The target is a DNA alkylation repair enzyme.

Target sequence: MANQIISDIRQALIDSADEKTKAGSDRYHKPGEAPKVHGVRMGEVSKIGKYGLQQIKHLPKQKIFDLCEELWKSGYLEEAVIACTWAESLHKQFEPADFKIFEHWVYDYLTNWADTDTLCNHTIGEFVMMYPEYISELKKWAKSEKRLVRRAAAVTLIIPARKGMFLKDVFEIADILLLDKDDLVQKGYGWVLKAASMSESTAASKKADPEIRKKHLNAVFNYVMSKKSVMPRTAFRYAIEKMPADLRAEAMKK

Starting nanobody, numbered sequentially along the chain: AVQLQASGGGFVQPGGSLRLSCAASGFTDSIRGMGWFRQAPGKEREFVSYIYVIIGLAYYEDSVKGRFTISRDNSKNTVYLQMNSLRAEDTATYYCAAKDRYSTKRFEFGYWGQGTQVTVSS

Predicted structure:
């Protein structure tokens, strides 16, 4: 039955594919970096994944992770998206030992920024909010030879950073990645700095507060200005993109 | 081999309801999905509905959406077609079909049942 579920998921994806969607997926990636796709609209991917999840949600967590692994093995973006959705549905059952499984997926299955951001923003982002001690492992990812593992180190913290969490760790990861020459890595750590600058809340106070926003904005502004002479232009522009016009103008000065 | 037995056809007035059943037997583990087609006299067979038996995802022809519901009971290897708000144009012979797990084309069904007649008339 478990193997039949994966086979049916794949066939439903194949049956729902269309050439227009498949051809259009390439425009969001540099030549040669486009993901392997069936060509299914994300709304339909979500529907197929939801129906599959209903059949397996009563299985033990490890069995569901084994099925996620089978989806990852295909290399198709839509299957990675479903695997991430299934894994995230288990967040109430996450245990510290599960990090090894997520780390295995990061090192062995990522092939493009879309699968990276999907896995890291939601599934691993939720995990590290529950088990912050694993942020030290993200700092090891930031030193990896694999460009997508380095990007994963940054983008895992986007949602926590938007919630006002882990600001010190965001800056430490940005420090490790600061001089990275890879475009996707620069955009990744620039993005998490942008997310931190936009935060209006903290872990203790989840209600939006303009004074909290001002504090986080100033902290990120001071950070990027302290690094301006060496930070790559791509990362710098990402980090300041949503700052008020007066701060952006000051940042852009020679 | 897979055998399909369709049943539940009959005569009904416009606006009425019928429930068709299709029971599968034989190598039912090879079935990926089951569905319904219909054929009126002098017309081509047309798709009505399909369900993936394991995941339960269903699809419908536009003309029957909101009126027909396909469902399955895997303990009985049976699918059902609940047909509500029936219209005269729904009059046809209804055929149950099953798709083998290895078939890759959307409308290529390897197993077909005997038809069951649905007649909608005042």
């Amino acid at each position: 039955m478990a193997n039949q579920i994966i086979s049916d998921i794949r066939q439903a994806l194949i049956d729902s594919a269309d050439e227009k969607t498949k051809a259009g997926s390439d425009r969001y990636h540099k030549p040669g970096e486009a993901p392997k796709v069936h060509g299914v609209r994300m709304g339909e991917v979500s529907k197929i994944g939801k129906y599959g999840l209903q059949q397996i949600k009563h299985l033990p967590k490890q069995k569901i992770f084994d099925l996620c692994e089978e989806l990852w093995k295909s290399g198709y973006l839509e299957e990675a998206v479903i695997a991430c959705t299934w894994a995230e549905s288990l967040h109430k059952q996450f245990e510290p030992a599960d990090f090894k499984i997520f780390e295995h997926w990061v090192y062995d299955y990522l092939t493009n920024w879309a699968d990276t951001d999907t896995l890291c923003n939601h599934t691993i982002g939720e995990f590290v909010m529950m088990y912050p001690e694993y942020i030290s492992e993200l700092k090891k990812w930031a030193k990896s030879e694999k460009r997508l593992v380095r990007r994963a180190a940054a983008v895992t913290l986007i949602i926590p950073a938007r919630k006002g969490m882990f600001l010190k760790d965001v800056f430490e990861i940005a420090d490790i990645l600061l001089l990275d020459k890879d475009d996707l890595v620069q955009k990744g750590y620039g993005w998490v700095l942008k997310a931190a600058s936009m935060s209006e809340s903290t872990a203790a106070s989840k209600k939006a507060d303009p004074e909290i926003r001002k504090k986080h904005l100033n902290a990120v502004f001071n950070y990027v200005m302290s690094k301006k002479s060496v930070m790559p232009r791509t990362a710098f522009r990402y980090a300041i993109e949503k700052m008020p016009a007066d701060l952006r103008a000051e940042a852009m000065k020679k | 081999a897979v055998q399909l037995q369709a049943s539940g056809g009959g005569f009904v007035q416009p606006g009425g309801s019928l429930r068709l059943s299709c029971a599968a037997s034989g190598f039912t583990d090879s079935i990926r999905g089951m569905g319904w087609f219909r054929q009126a006299p002098g017309k081509e067979r047309e798709f009505v509905s399909y369900i993936y038996v394991i995941i339960g995802l269903a699809y419908y022809e536009d003309s029957v959406k909101g009126r027909f519901t396909i469902s399955r009971d895997n303990s009985k290897n049976t699918v059902y077609l609940q047909m509500n708000s029936l219209r005269a144009e729904d009059t046809a012979t209804y055929y149950c079909a099953a798709k083998d797990r290895y078939s890759t084309k959307r409308f290529e069904f390897g197993y077909w049942g005997q038809g069951t007649q649905v007649t909608v008339s005042s």

All structures and effects here are computational: a prediction, not an assay, decides each outcome.

## Y52→W and G56→A

What is the expected effect of Y52→W and G56→A, both in CDR2 of the starting nanobody, our baseline? They are expected to diminish binding greatly.

In the baseline, Y52 rests against the target's A12 and hydrogen-bonds to its D15, while G56 only grazes target Y51. The new design has no reliable pose. Tryptophan lacks tyrosine's hydroxyl and alanine restricts the backbone more than glycine, so either change could be responsible. Neither is kept.

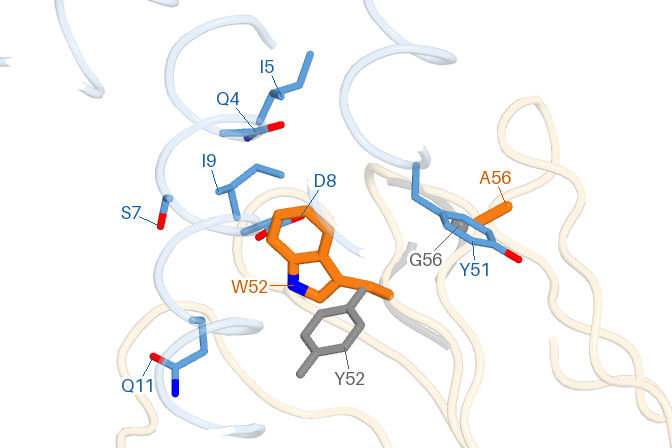
Y52→W and G56→A laid onto the baseline pose near target D8, Q11 and Y51, with old side chains gray, new ones orange and target residues blue. Dashes in these pictures mark polar contacts in a single prediction; the text follows the consensus of the predictions, so the two can differ.

## D29→A and Y52→I

With D29→A in CDR1 and Y52→I in CDR2, is binding tighter, looser or the same? Much looser, the prediction says.

Binder D29 only brushes target Q4, whereas Y52 engages target A12 and D15. After the changes, the nanobody cannot be placed with confidence. Isoleucine's side chain cannot hydrogen-bond, which makes position 52 the likelier cause, though this pair does not isolate it. The baseline stays.

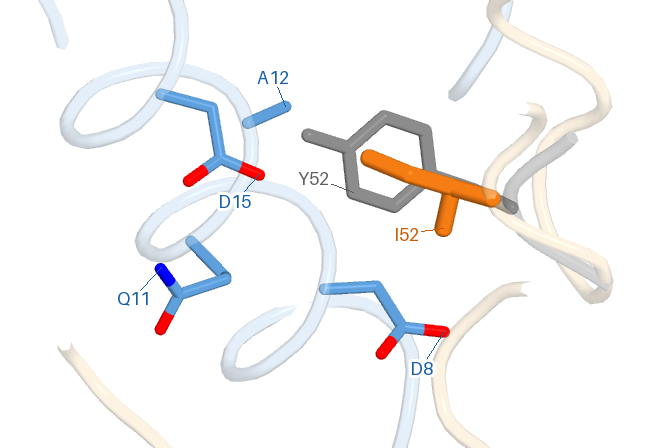
Y52→I beside target D8, Q11, A12 and D15.

## Y52→A and K99→G

Should Y52→A and K99→G go into an affinity-maturation round? No; they are predicted to undermine binding severely.

In the baseline, target D15 takes a hydrogen bond from the binder's Y52 and forms a salt bridge with K99 in CDR3. Alanine and glycine can replace neither interaction, and no dependable pose emerges. Stripping this aspartate of both partners plausibly explains the loss, and both changes are dropped.

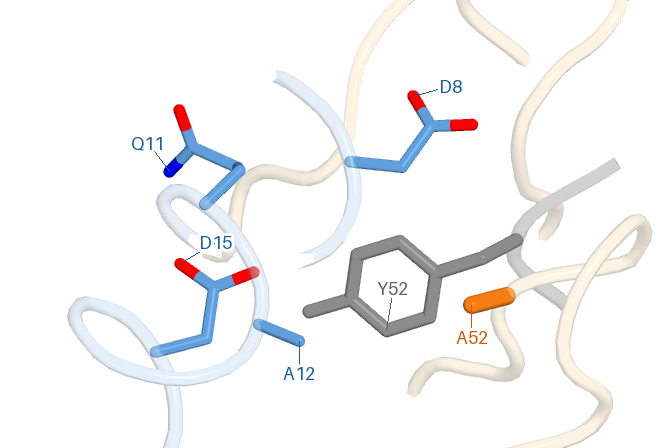
Y52→A with target D8, Q11, A12 and D15.

## Y52→A

What would you expect Y52→A alone to do to the strength of binding? Probably weaken it a great deal, according to the prediction.

Even with the binder's K99 present, the complex has no convincing arrangement. Removing the tyrosine ring and hydroxyl is therefore enough to cause a large loss. The likely reason is that this one side chain both covers the small, nonpolar A12 of the target and reaches its D15. Y52 stays.

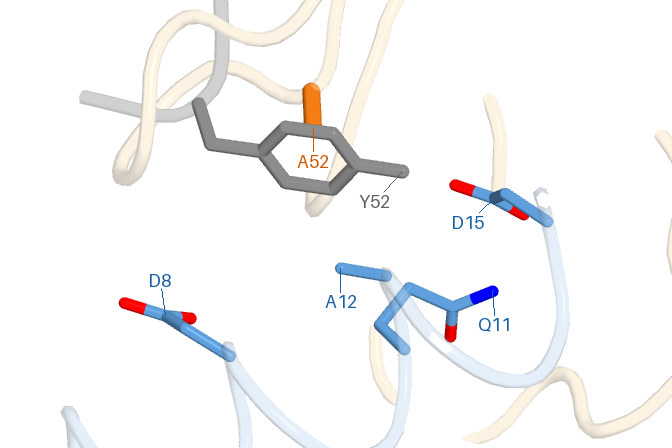
Y52→A near target D8, Q11, A12 and D15.

## R32→W and I55→Q

Imagine a design that differs from the baseline only by R32→W and I55→Q. How would its affinity compare? Its predicted affinity is far lower.

R32 in CDR1 hydrogen-bonds to the target's S7, forms a salt bridge with its D8 and lies against its Q11. I55 in CDR2 leans on target Y51. The changes remove a charge and turn a nonpolar contact polar, and no trustworthy pose remains to suggest which matters more. Neither is carried forward.

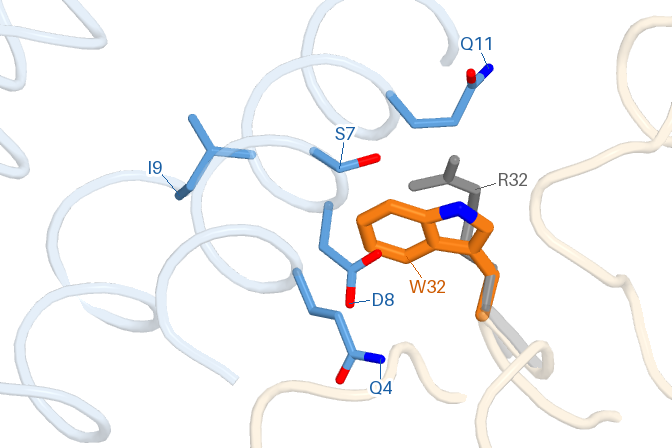
R32→W laid onto the baseline pose near target S7, D8 and Q11.

## I55→V

What effect should we expect from I55→V? It is expected to diminish binding sharply.

Valine is just one carbon smaller than the isoleucine that meets target Y51, yet the nanobody no longer finds a clear position. This suggests that nonpolar character is not sufficient here, and that the side chain also needs isoleucine's reach. The baseline keeps I55.

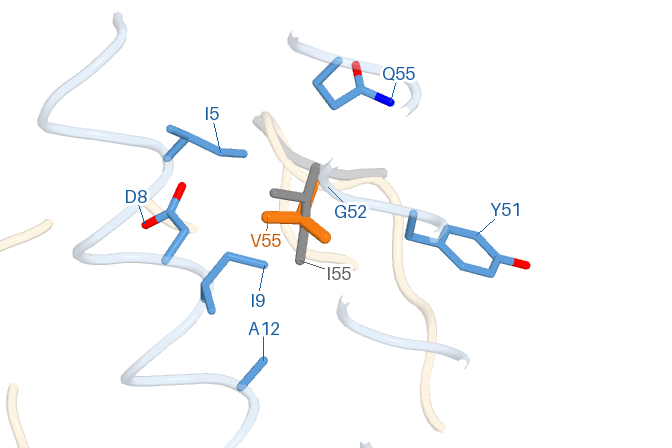
I55→V among target I5, I9, Y51, G52 and Q55.

## L57→I

What is your verdict on L57→I in CDR2: tighter, looser or the same? Predicted binding is about the same.

Leucine nestles against the target's K47, I48 and Y51, and isoleucine touches the same residues. This helical patch appears to accept either branching pattern in a nonpolar side chain of this size. With nothing gained, L57 stays.

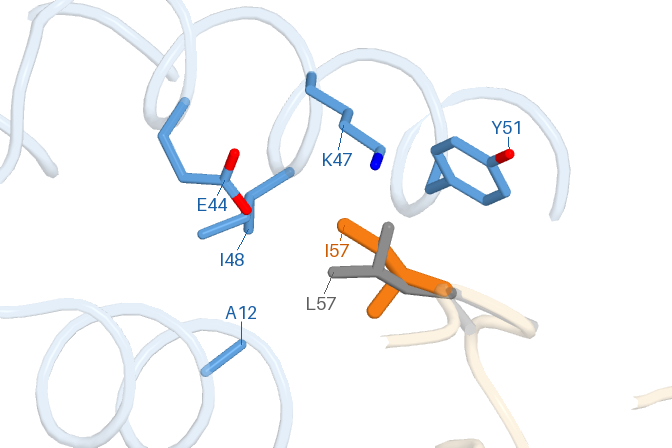
L57→I against target K47, I48 and Y51.

## R101→Y and R106→S

Do R101→Y and R106→S, both in CDR3, belong in an affinity-maturation round? No; they seem to undermine binding in the prediction.

Binder R101 lies along target Q4 and forms a salt bridge with target D8, while R106 only skims target D15. The new design's placement is uncertain, although the setback is milder than the earlier ones. Losing positive charge near these aspartates is a reasonable explanation, but the cost cannot be divided between the changes. Both arginines remain.

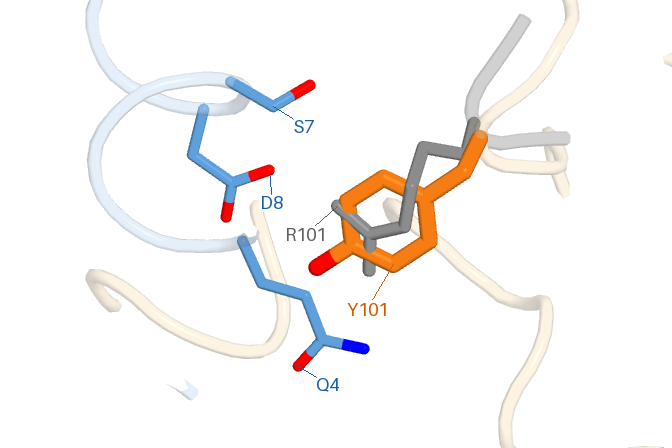
R101→Y beside target Q4, S7 and D8.

## L57→D

What, if anything, would L57→D do to binding strength? It is predicted to weaken it drastically.

Leucine's contacts with the target's K47, I48 and Y51 give way to an unresolved pose. Aspartate might look like a partner for that lysine, but it is short and costly to pull out of water. The patch probably needs hydrocarbon against it, so the baseline keeps leucine.

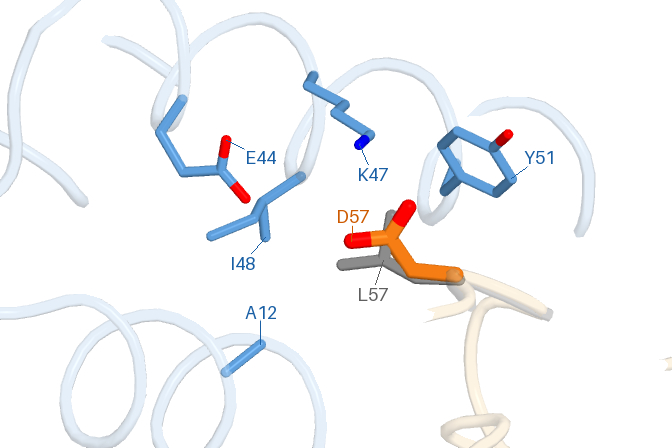
L57→D laid onto the baseline pose near target E44, K47, I48 and Y51.

## L57→K and T104→L

Suppose the baseline carries L57→K and T104→L. Is its affinity higher, lower or comparable? Far lower, as computed.

No credible complex forms. Lysine would bring a positive charge close to target K47, where leucine offers nonpolar contact. T104 in CDR3 hydrogen-bonds to target Q11 through its backbone, which a leucine could in principle also do. That points toward position 57 without proving it, and both changes are set aside.

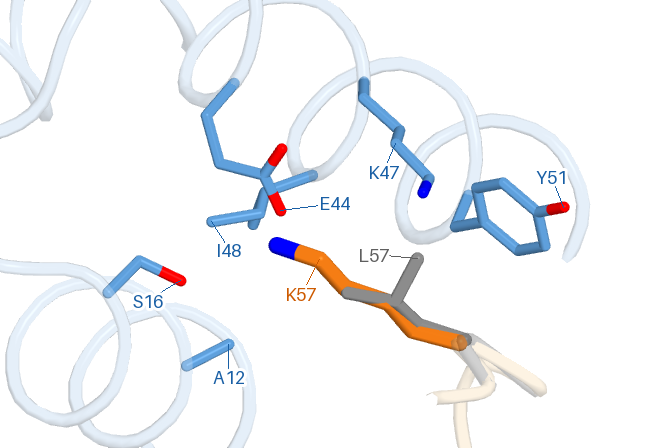
L57→K laid onto the baseline pose near target E44, K47, I48 and Y51.

## R32→F and I54→L

What is the expected effect of R32→F together with I54→L? The pair is expected to enhance binding.

F32 gives up arginine's hydrogen bonds to target S7 and its salt bridge with target D8, and sits against D8 and Q11. In CDR2, L54 keeps isoleucine's contacts with target I5 and D8 and trades M1 for Q4. Elsewhere, binder Y59 gains packing against target E44, and binder T104 loses its backbone bond to target Q11.

A closer nonpolar fit along this helix may outweigh the lost polar bonds, though neither change can take the credit alone. This design becomes the baseline.

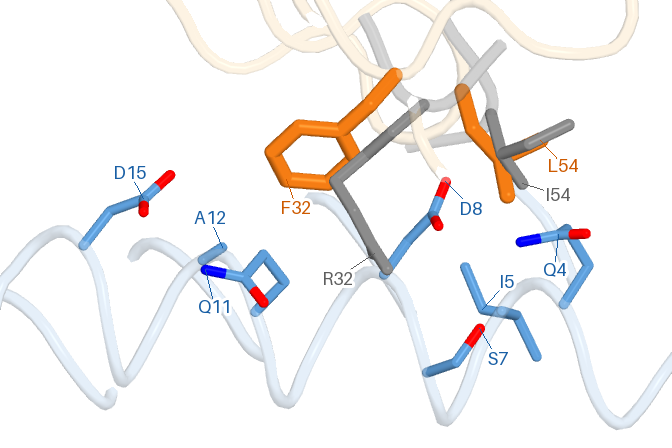
R32→F and I54→L with target Q4, I5, S7, D8 and Q11.

## I55→V and L57→N

Do I55→V and L57→N make binding tighter, looser or the same? Much looser than the new baseline, by prediction.

Binder I55 now contacts the target's Y51 and G52, and L57 still covers its K47, I48 and Y51. With one shortened and the other made polar, the pose becomes unreliable. I55→V is damaging by itself in the starting design, so asparagine's share is unknown. The baseline holds.

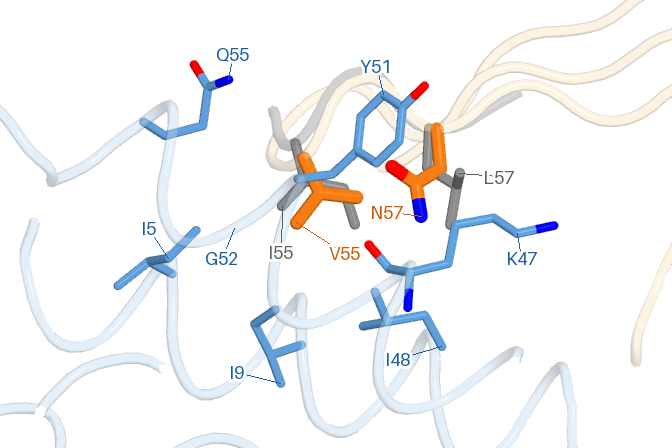
I55→V and L57→N laid onto the baseline pose near target K47, I48, Y51 and G52.

## I55→P

Should I55→P be taken into affinity maturation? No; it appears to undermine modelled binding badly.

The design has no well-defined position on the target. Proline probably cannot reach target Y51 and G52 as isoleucine does, and its ring constrains the backbone, which may distort CDR2. I55 is retained.

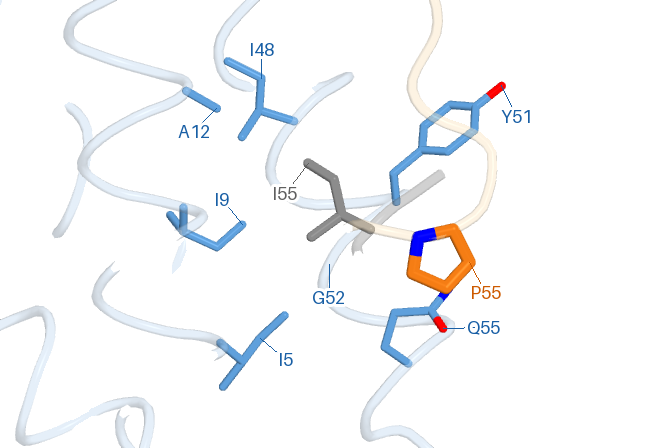
I55→P laid onto the baseline pose near target I9, Y51, G52 and Q55.

## L57→Y and K99→N

What would you expect L57→Y and K99→N to do to binding? Probably weaken it greatly, judging by the prediction.

Tyrosine may be too bulky for leucine's place against target K47, I48 and Y51, and neutral asparagine cannot keep lysine's salt bridge with target D15. The design yields no firm pose, and either explanation could apply. Neither change is adopted.

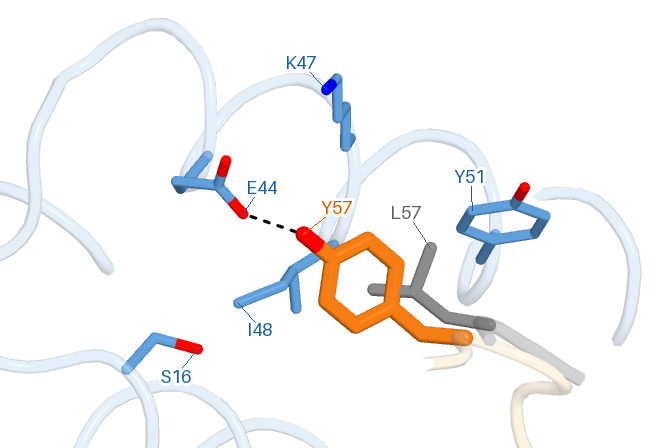
L57→Y beside target E44, K47, I48 and Y51.

## D100→H

Picture the baseline with only D100→H, in CDR3. How would its affinity compare? Its predicted affinity is higher.

Neither aspartate nor histidine makes lasting contact with the target, so direct contacts do not explain the gain. The differences lie elsewhere: binder F32 adds target A12, and binder I55 picks up target D8 and I9 while leaving G52. Removing a negative charge between the binder's K99 and R101 might help the loop approach the target's aspartates, but that is conjecture. H100 joins the baseline.

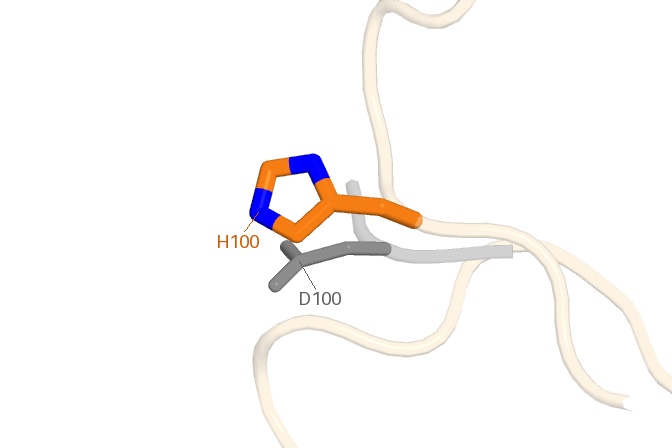
D100→H, with no target residue close enough to be drawn.

## F32→T and Y52→K

What effect on binding should F32→T and Y52→K have? They are expected to diminish it greatly.

Of phenylalanine's contacts with target D8, Q11 and A12, T32 keeps only Q11. K52 looks well connected: it touches target A12 and I48, hydrogen-bonds to S16 and the backbone of A12, and turns tyrosine's hydrogen bond with D15 into a salt bridge. Binder Y50 also engages D15. However, binder L54 leaves target Q4 and I5 while gaining Q11, and binder I55 loses target I9.

The new polar bonds apparently fail to repay the loss of the aromatic rings and nearby nonpolar packing. The baseline is unchanged.

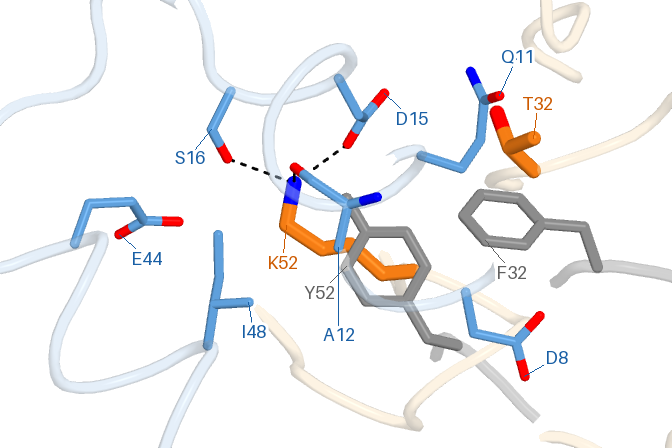
F32→T and Y52→K with target D8, Q11, A12, D15, S16 and I48.

## K99→R and Y102→S

What is your verdict on K99→R and Y102→S in CDR3: tighter, looser or the same? Tighter, the prediction says.

R99 preserves lysine's salt bridge with target D15. Y102 only brushes target Q4, S7 and Q11, and S102 makes no lasting contact, while binder F32 loses target A12. The contacts alone do not explain the gain. Arginine's broad charged group may suit the aspartate better, or serine may ease the loop's fit. Both changes are carried forward.

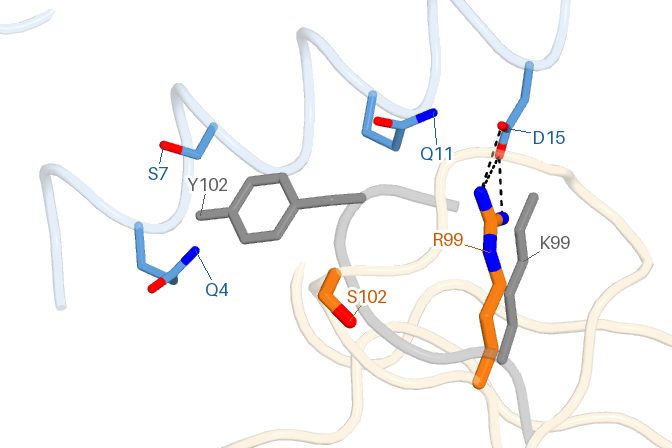
K99→R and Y102→S with target Q4, S7, Q11 and D15.

## What this target wants

The best design carries R32→F, I54→L, K99→R, D100→H and Y102→S. Its interface is modelled with confidence, and its predicted binding is far better than that of the starting nanobody.

Final sequence: AVQLQASGGGFVQPGGSLRLSCAASGFTDSIFGMGWFRQAPGKEREFVSYIYVLIGLAYYEDSVKGRFTISRDNSKNTVYLQMNSLRAEDTATYYCAARHRSSTKRFEFGYWGQGTQVTVSS

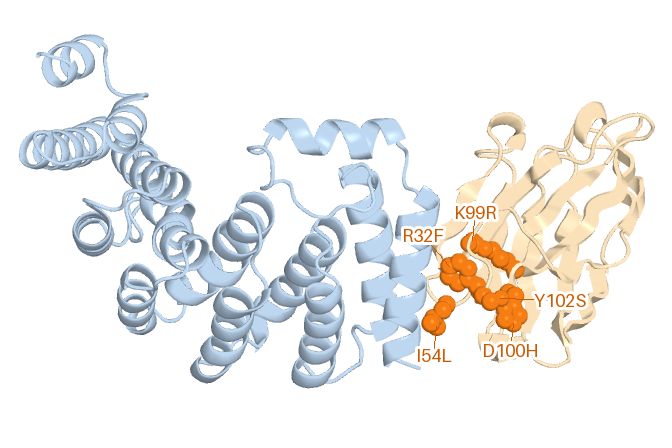
The whole final complex, with the target pale blue, the binder pale orange and side chains that differ from the start as orange spheres.

The predictions favor a closely fitted, largely nonpolar CDR2 against the target's helices. Binder L54 meets target Q4, I5 and D8. Binder I55 meets target D8, I9 and Y51, with a backbone hydrogen bond to target Q55. Position 57 covers target K47, I48 and Y51, and accepts leucine or isoleucine. Tyrosines combine packing with hydrogen bonding: Y52 at target A12 and D15, and Y59, which is never varied, at target E44.

Around this core, the favored design places an aromatic F32 against target D8 and Q11 and turns a positively charged CDR3 toward the aspartates. R99 pairs with target D15, R101 pairs with target D8, and R106 rests against D15. Histidine is preferred to aspartate at binder position 100, despite having no steady contact.

The clearest things to avoid, on these predictions, are trimming Y52, putting valine or proline at 55, and placing aspartate at 57. Designs that remove CDR3's positive charges, or put other polar or bulky residues at 57, also fare poorly, although those changes appear only in pairs. Extra polar bonds are no assurance of better predicted binding when nonpolar packing is lost along the way.